Refining a nanobody against a DUF4936 family protein

The target is a small DUF4936 family protein from Pseudomonadota. The binding site is a mostly helical surface, rich in alanine and other small side chains, with several acidic residues.

Target sequence: MTDLYVYYRVARPRLTEARAAAAAVLDTMAASSGVTGTLHQRADDALTWMEVYRNIPDADPFLVTLDAAVDAAGLMACLDGERHVERFILCA

The starting binder is a 119-residue nanobody: QVKLQESGGGLVQPGESLTLSCAVSVRVFSAYFSGWYRQAPGKQREMVASILRKGELAYLDSVKGRFTVSRDNTKNTVKLQMNSLKPEDTAIYYCNALNSEDGIPKLYWGQGTQVTVSS

A model of the two together, with the target as the first chain:
Amino acid sequence: MTDLYVYYRVARPRLTEARAAAAAVLDTMAASSGVTGTLHQRADDALTWMEVYRNIPDADPFLVTLDAAVDAAGLMACLDGERHVERFILCA
Amino acid sequence: QVKLQESGGGLVQPGESLTLSCAVSVRVFSAYFSGWYRQAPGKQREMVASILRKGELAYLDSVKGRFTVSRDNTKNTVKLQMNSLKPEDTAIYYCNALNSEDGIPKLYWGQGTQVTVSS
């Protein structure tokens, strides 16, 4: 089981579009995989967001689908800089 | 309106092969994602195989080397070739496609086709 932490900075002029796009990404992943993600903003920076997806059985198929959802929603065009993905597993 | 219809399911013996086909009412290569999912009784739906618009492929670990996903833009179909079938492959298989309509992502599902591998 893998947990994914996906974070990026939103371009301020695109904030409304980014919110809609990120919501669409989360909805798409829930509908495709059954994994319900959550969207967070950094407590001290409202333009830095984190998507959290927990308990992913097969990370590689999930990541491919996630990339497609991001592309379909146009999320990258709303960002200031890169989108980062970190994979974590439970410590033994 | 995107419509998906699966075909090619059935009852087979272990080690046999099946080809699933998914007819898609829009051009398949314009979809951001096309894929195959399966659900066995009492289990969660799991992704089996996928193909992105740019041609990237992904497979569930347990089917790698046995299953092949492909698309045929001439016939507007997505196919799943399933070789060396095992009883644990028994499930309802669904195709799906991710499209973007007026800038809004839309995920579409077929109704499913049953695959049963007897023991």

Residues are numbered sequentially along each chain, without an antibody numbering scheme. All structures and binding changes here come from a computational model, and none has been measured.

One helical stretch of the target supplies Ala24, Thr28 and Ala31 to Ser33. Another runs from Asp60 to Ala73, with Asp58 in the loop before it. The nanobody meets this surface with its three binding loops, CDR1 to CDR3, and part of its framework. Every swap is made in the nanobody, and each design is built on the running best and compared with it.

Design 1. When Leu98Phe is modeled, the complex with the target is strongly destabilized. Leu98, in CDR3, nestles against the target's Thr28, Ala68, Ala69 and Ala72, spanning both helical stretches. With phenylalanine, the model finds no reliable binding arrangement. A rigid ring may simply not fit where leucine does. The starting design remains the running best.

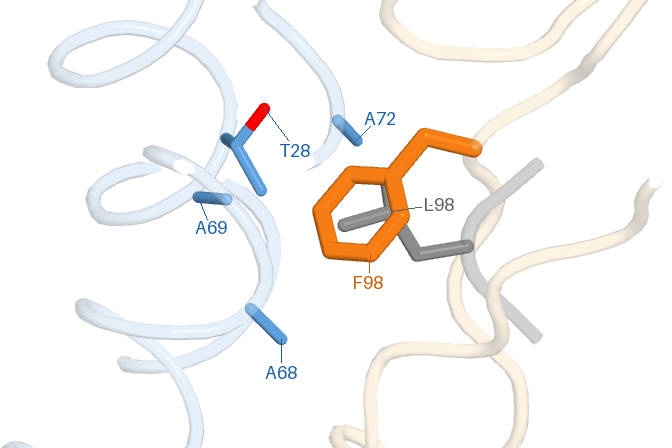
Leu98Phe beside target Thr28, Ala68, Ala69 and Ala72, with the old side chain gray, the new one orange and target residues blue. In every panel, a dashed line is a polar contact in that particular model; some don't hold up in repeat predictions, and the text doesn't count them.

Design 2. The short version for Phe33Ala with Glu56Arg: much worse predicted binding. Phe33, in CDR1, lies against the target's Thr65 and Ala68, while Glu56, in CDR2, has no consistent partner. The pair removes a ring and reverses a charge, leaving the nanobody's placement uncertain. This design cannot separate the two effects, and neither swap is kept.

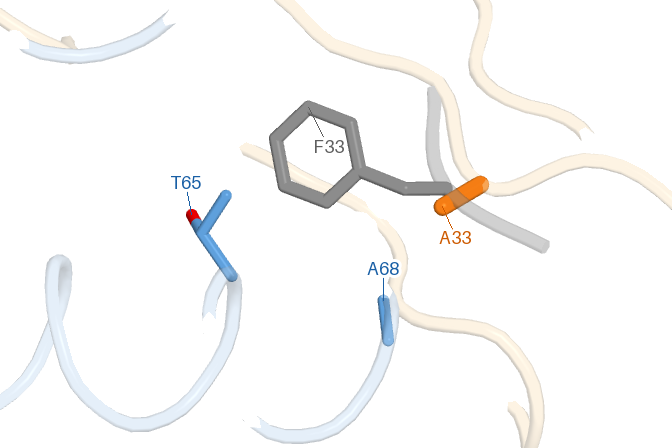
Phe33Ala near target Thr65 and Ala68, with the variant overlaid on the earlier pose.

Design 3. Ser100Thr in the binder is predicted to weaken binding greatly. Ser100, in CDR3, hydrogen-bonds to the backbone of the target's Ala72. Threonine keeps the hydroxyl, yet no dependable complex emerges. Its extra methyl group may crowd the helix or turn the hydroxyl away, so even a conservative swap can be costly. Serine stays.

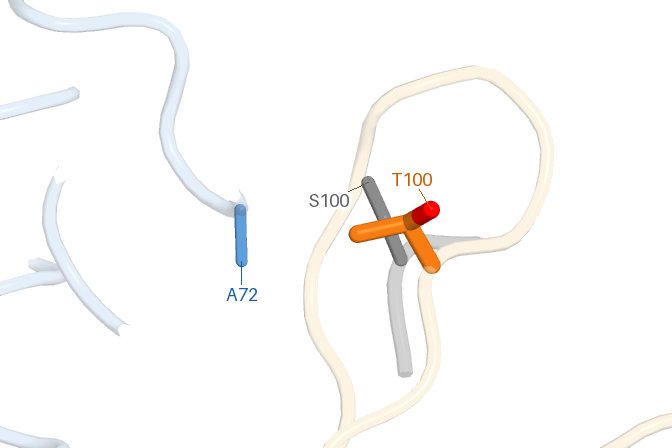
Ser100Thr near target Ala72, with the variant overlaid on the earlier pose.

Design 4. As far as predicted binding goes, Tyr32Met is highly detrimental. The nanobody's Tyr32, in CDR1, rests on the target's Asp71 and Ala72. With methionine, the model cannot settle on a binding mode. A flexible chain may be a poor substitute for a flat ring in this setting, and tyrosine is retained.

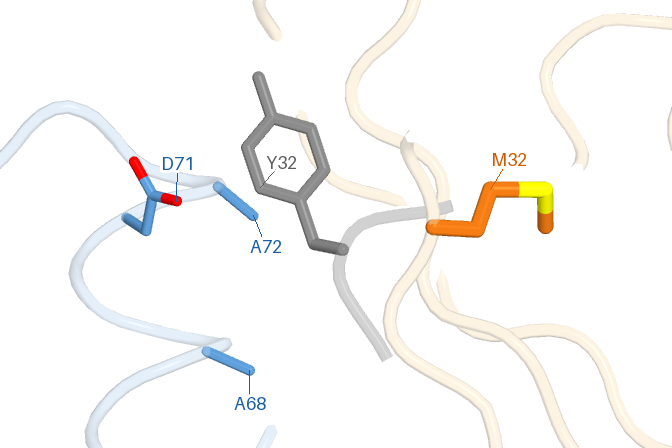
Tyr32Met near target Ala68, Asp71 and Ala72, with the variant overlaid on the earlier pose.

Design 5. Modeling Leu98Asn leaves the complex far less stable. Asparagine is close to leucine in size, but it brings a polar amide to the largely nonpolar patch around the target's Ala68, Ala69 and Ala72, and the docking becomes unreliable. Together with the phenylalanine result, this suggests that the position needs both leucine's shape and its greasy character. Leucine stays.

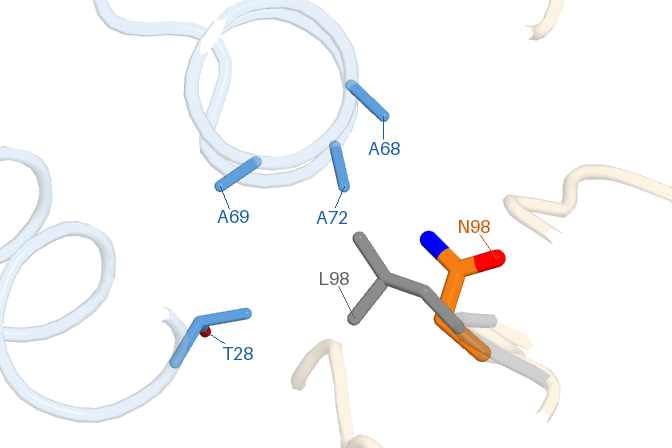
Leu98Asn near target Thr28, Ala68, Ala69 and Ala72, with the variant overlaid on the earlier pose.

Design 6. For Gly103Met with Leu107Phe, the short version is that binding is expected to be much worse. Both sit in CDR3, where Gly103 only grazes the target's Ala72 and Leu107 leans on its Ala31 and Ser32. The variant has no well-defined placement. Added bulk or the loss of glycine's flexibility could be responsible, and the pair is dropped.

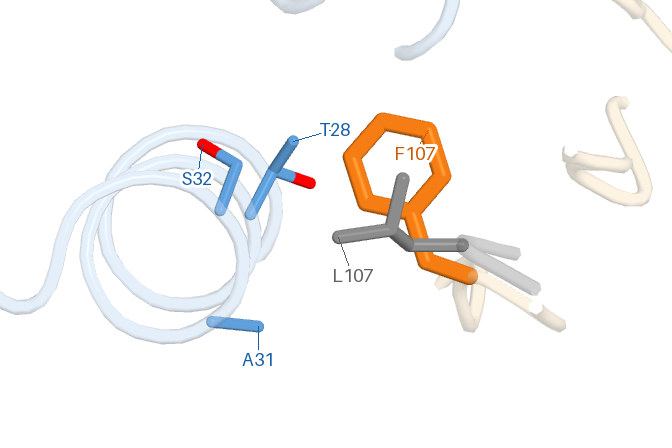
Leu107Phe beside target Thr28, Ala31 and Ser32.

Design 7. Phe33Ala alone is expected to weaken the binder's hold sharply. Alanine removes the ring that covers the target's Thr65 and Ala68, and the model again fails to place the nanobody with confidence. In the starting design, that ring appears to be an important support. Its loss would be enough to account for design 2, and the swap is not kept.

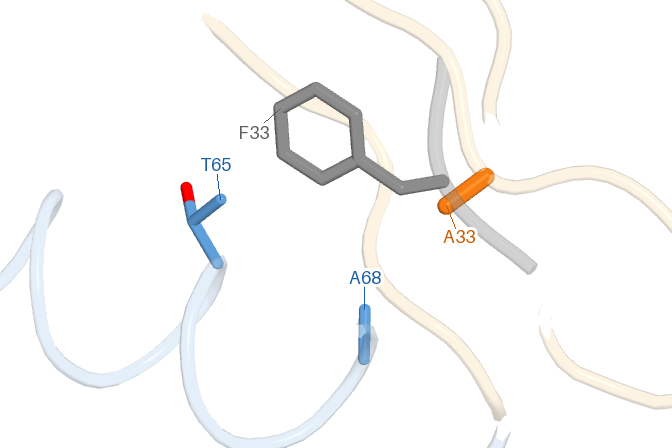
Phe33Ala near target Thr65 and Ala68, with the variant overlaid on the earlier pose.

Design 8. For predicted binding, Glu56Arg with Ala58Gly is highly beneficial. Where glutamate had no steady partner, Arg56 lies along the target's Val64 and forms a salt bridge with its Asp67. Also in CDR2, Ala58 sat against the target's Pro61 and Val64, whereas glycine only brushes these and Asp60. The nanobody's Ser50 gains contact with Val64 as well.

A positive charge suits this acidic surface, and losing a methyl group may let the nanobody sit closer to the helix. Either could contribute, since the swaps arrive together. Both are carried into the new running best.

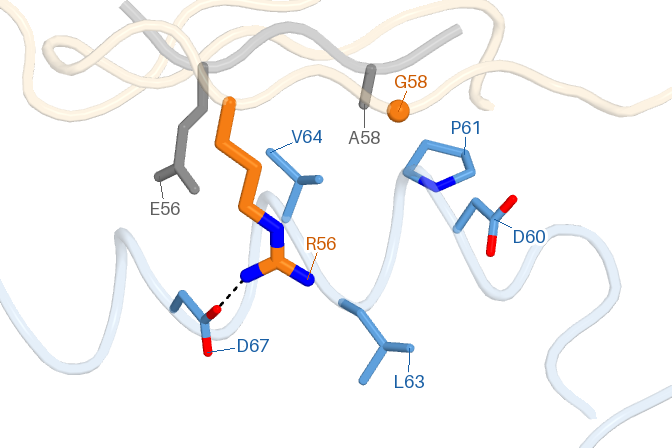
Ala58Gly and Glu56Arg beside target Asp60, Pro61, Leu63, Val64 and Asp67.

Design 9. When Leu52Ser is modeled, the complex is stabilized. Leu52, in CDR2, pressed against the target's Val64 and Ala68, which serine hardly reaches. Meanwhile the nanobody's Lys54 gains a salt bridge with the target's Asp71. The smaller side chain may let the loop settle into a better position, outweighing the lost nonpolar contact. This becomes the running best.

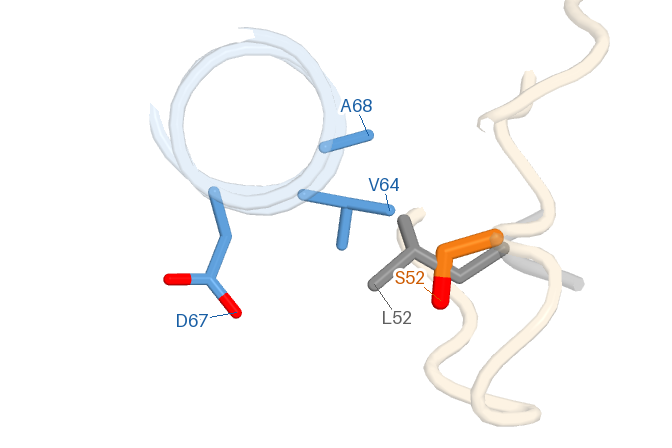
Leu52Ser beside target Val64, Asp67 and Ala68.

Design 10. The short version for Arg56Val with Leu107Ser: binding is predicted to be far weaker. Valine gives up arginine's contacts with the target's Val64 and Asp67. Serine leaves the target's Ala31 and Ser32 and only skims Ala72. In the nanobody, Met47 also loses target Ser33 and Phe62, and Ser50 loses its hydrogen bond to the backbone of target Pro61. Such scattered losses suggest that the whole binder shifts, though neither swap can be singled out. Both are discarded.

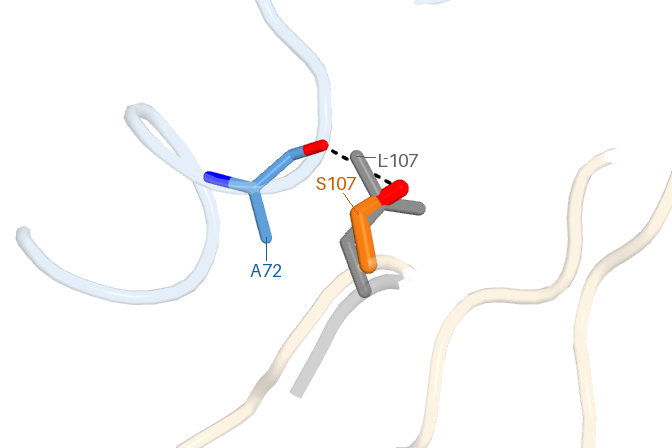
Leu107Ser near target Ala72, with the old binder overlaid on the new pose.

Design 11. Leu107His in the binder weakens predicted binding. Histidine gives up leucine's contact with the target's Ala31, but touches Thr28 and Ser32 and hydrogen-bonds to both, to Thr28 through its backbone. The nanobody's Arg45 gains a bond to the backbone of target Ser32, and Arg53 replaces Lys54 as the partner of target Asp71.

However, the nanobody's Ser50 loses its hydrogen bonds to the target's Pro61 backbone and Thr65. New polar contacts must repay the cost of shedding water, and these apparently do not offset the losses. Leucine stays.

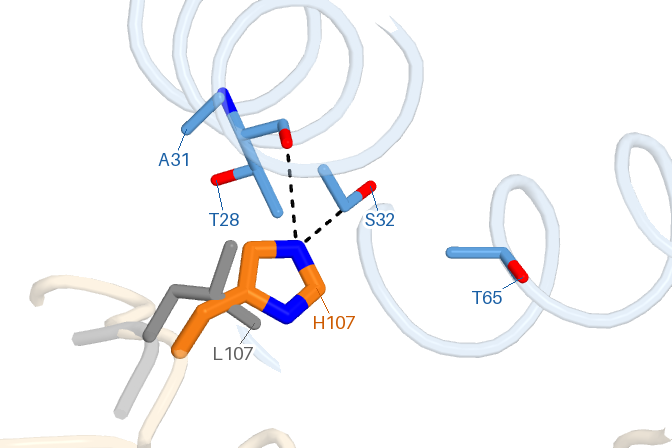
Leu107His beside target Thr28, Ala31, Ser32 and Thr65.

Design 12. As far as modeled binding goes, Gly58Thr is very detrimental. Threonine makes fuller contact with the target's Pro61 and Val64 than glycine does, and the nanobody's Phe33 and Leu98 pick up target Val64 and Ala68, respectively. But framework Met47 comes away from the target's Ser33, Phe62 and Thr65. The branched side chain probably acts as a wedge, adding local contact while lifting the framework. Glycine is retained.

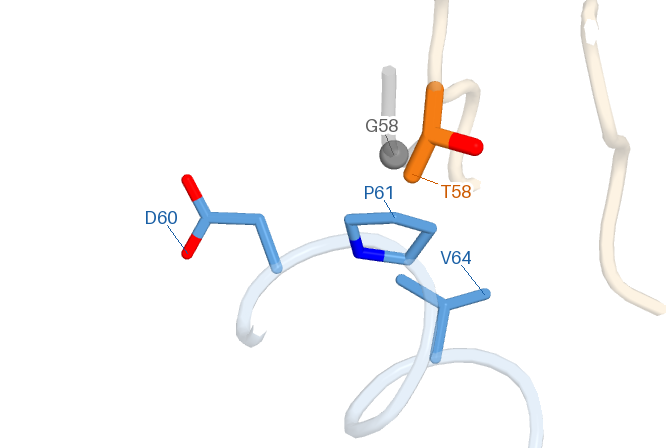
Gly58Thr beside target Asp60, Pro61 and Val64.

Design 13. With Tyr59Arg modeled, the stability of the complex is essentially unaffected. Both side chains at this CDR2 position make only glancing contact with the target's Asp60 and Pro61, and arginine forms no salt bridge. Small changes elsewhere seem to balance: the nanobody's Phe33 reaches target Thr28, while Ser50 loses its bond to target Pro61 and Ser100 fits less closely against target Ala72. A positive charge near an aspartate is evidently not enough by itself. The running best is unchanged.

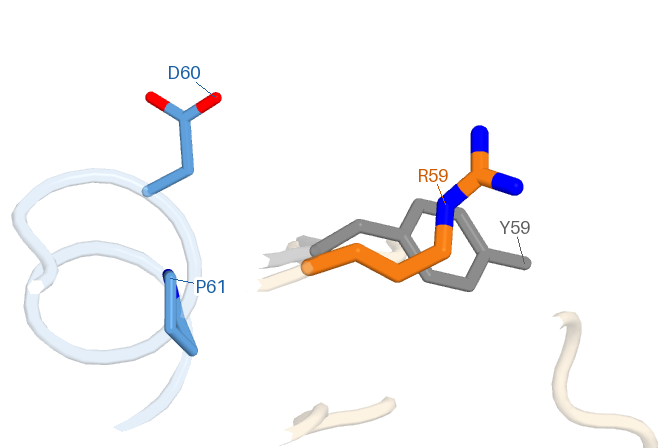
Tyr59Arg beside target Asp60 and Pro61.

Design 14. The short version for Phe33Ala on the current running best: better predicted binding. Alanine gives up the ring's contact with the target's Thr65 and only brushes Ala68, and the nanobody's Tyr32 leaves target Asp71 and Ala72. In exchange, Arg45 hydrogen-bonds to the backbone of target Ser32, Leu98 gains target Ala68, and Arg53 takes over the salt bridge to target Asp71 from Lys54.

The same swap was predicted to be very damaging in design 7. With CDR2 since reshaped, the nanobody may no longer need the ring for support and may seat better without it. This design becomes the running best.

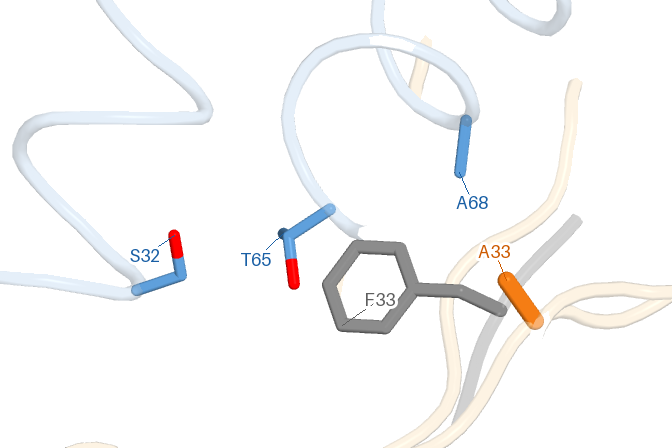
Phe33Ala beside target Ser32, Thr65 and Ala68.

Design 15. Arg56Gly with Leu107Phe is predicted to weaken binding substantially. By now Arg56 only lightly contacts the target's Val64 and Asp67, and glycine keeps just a trace of the Val64 contact. Phe107 holds on to target Ser32 but loses Ala31. The nanobody's Tyr37 gains a bond to the backbone of target Ser32 and Pro105 reaches target Thr28, but Trp109 is parted from that serine. The ring may crowd this edge, or glycine may loosen CDR2. Neither swap is kept.

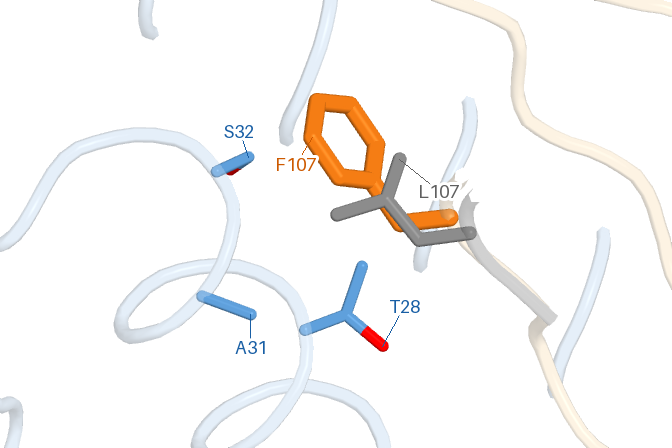
Leu107Phe beside target Thr28, Ala31 and Ser32.

Design 16. In terms of predicted binding, Gly58Val with Ser100Thr is severely detrimental. Gly58 lies beside the target's Asp60, Pro61 and Val64, while Ser100 rests on target Ala72 and bonds to its backbone. With both enlarged, no trustworthy complex is found. Threonine has already fared poorly at each position separately, so either branched side chain could be the cause. Both are dropped.

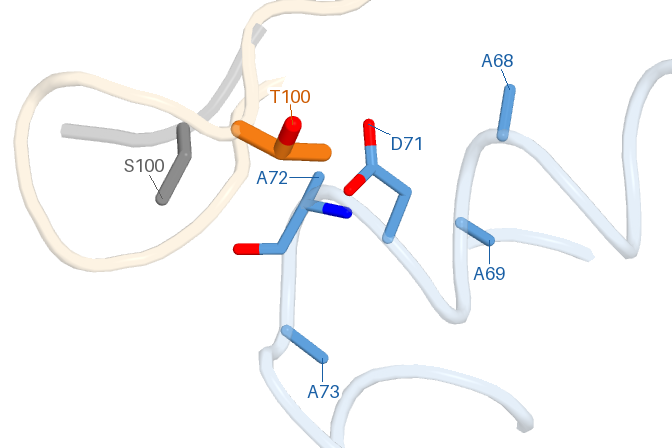
Ser100Thr near target Ala68, Ala69, Asp71, Ala72 and Ala73, with the variant overlaid on the earlier pose.

Design 17. When Gly58Ile is modeled, the complex is greatly destabilized. Isoleucine might seem a natural partner for the target's nonpolar Pro61 and Val64, but the model can no longer position the nanobody reliably. As with threonine, the likely problem is lack of room beside the helix. Glycine stays.

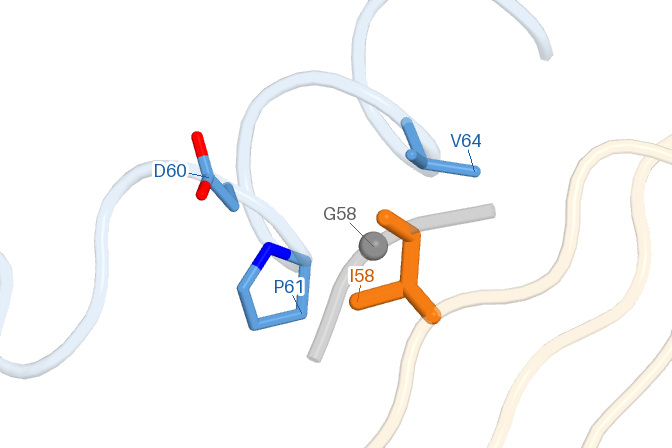
Gly58Ile beside target Asp60, Pro61 and Val64.

Design 18. The short version for Arg56Thr: essentially no change in predicted binding. Threonine keeps a faint contact with the target's Val64 and loses arginine's slight one with Asp67. The salt bridge of design 8 has already faded, which probably explains why the charge is dispensable here. This hints that Leu107Phe caused the drop in design 15, although glycine at 56 was never tried alone. The running best keeps its arginine.

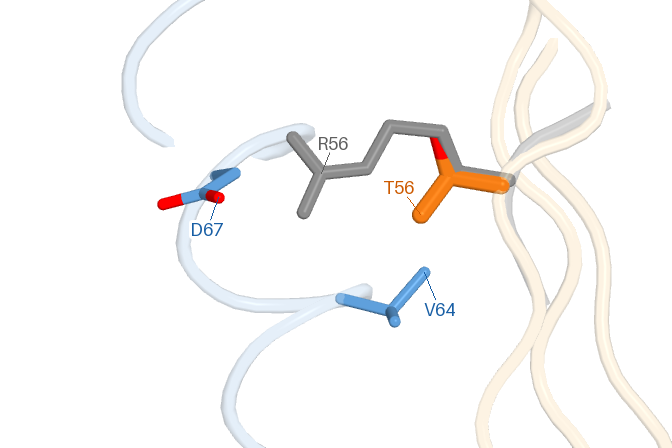
Arg56Thr beside target Val64 and Asp67.

The best design overall is design 14, carrying Phe33Ala, Leu52Ser, Glu56Arg and Ala58Gly. It is predicted to bind far better than the starting nanobody, and its interface is modeled with confidence.

Final sequence: QVKLQESGGGLVQPGESLTLSCAVSVRVFSAYASGWYRQAPGKQREMVASISRKGRLGYLDSVKGRFTVSRDNTKNTVKLQMNSLKPEDTAIYYCNALNSEDGIPKLYWGQGTQVTVSS

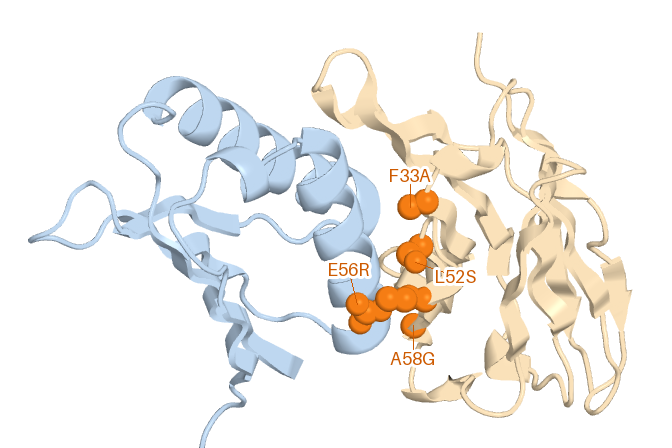
The whole final complex, with the target pale blue, the binder pale orange and the side chains that differ from the start as orange spheres.

What this target wants, according to the predictions, is a close fit against its helices. In CDR3, they favor leucine at 98 on the target's Thr28, Ala68 and Ala69, serine at 100 bonded to the backbone of its Ala72, and leucine at 107 on its Ala31 and Ser32. The nanobody's Pro105 adds contact with target Ala24, Ala72 and Ala73.

The framework and CDR2 carry the rest, through several residues that were never varied. The nanobody's Tyr37, Arg45 and Trp109 gather around target Ser32, Met47 provides a flexible nonpolar contact with target Ser33, Pro61, Phe62 and Thr65, and Ser50 hydrogen-bonds to target Pro61 and Thr65. Its positively charged Arg53 and Lys64 pair with target Asp71 and Asp60, respectively. The binder's Glu46 and Asp61 still lie near the like charge of target Asp58, with untested consequences.

The predictions favor small side chains facing the target's Pro61 to Ala68 stretch: glycine at binder position 58, serine at 52 and, once CDR2 has been reshaped, alanine at 33. Position 56 accepts arginine or threonine, and 59 tyrosine or arginine. They argue against branched side chains at 58 and 100, a ring or an amide at 98, histidine at 107 and, at least in the starting design, methionine at 32. Above all, they favor judging a swap by how the whole nanobody sits, since added local contact can cost more elsewhere.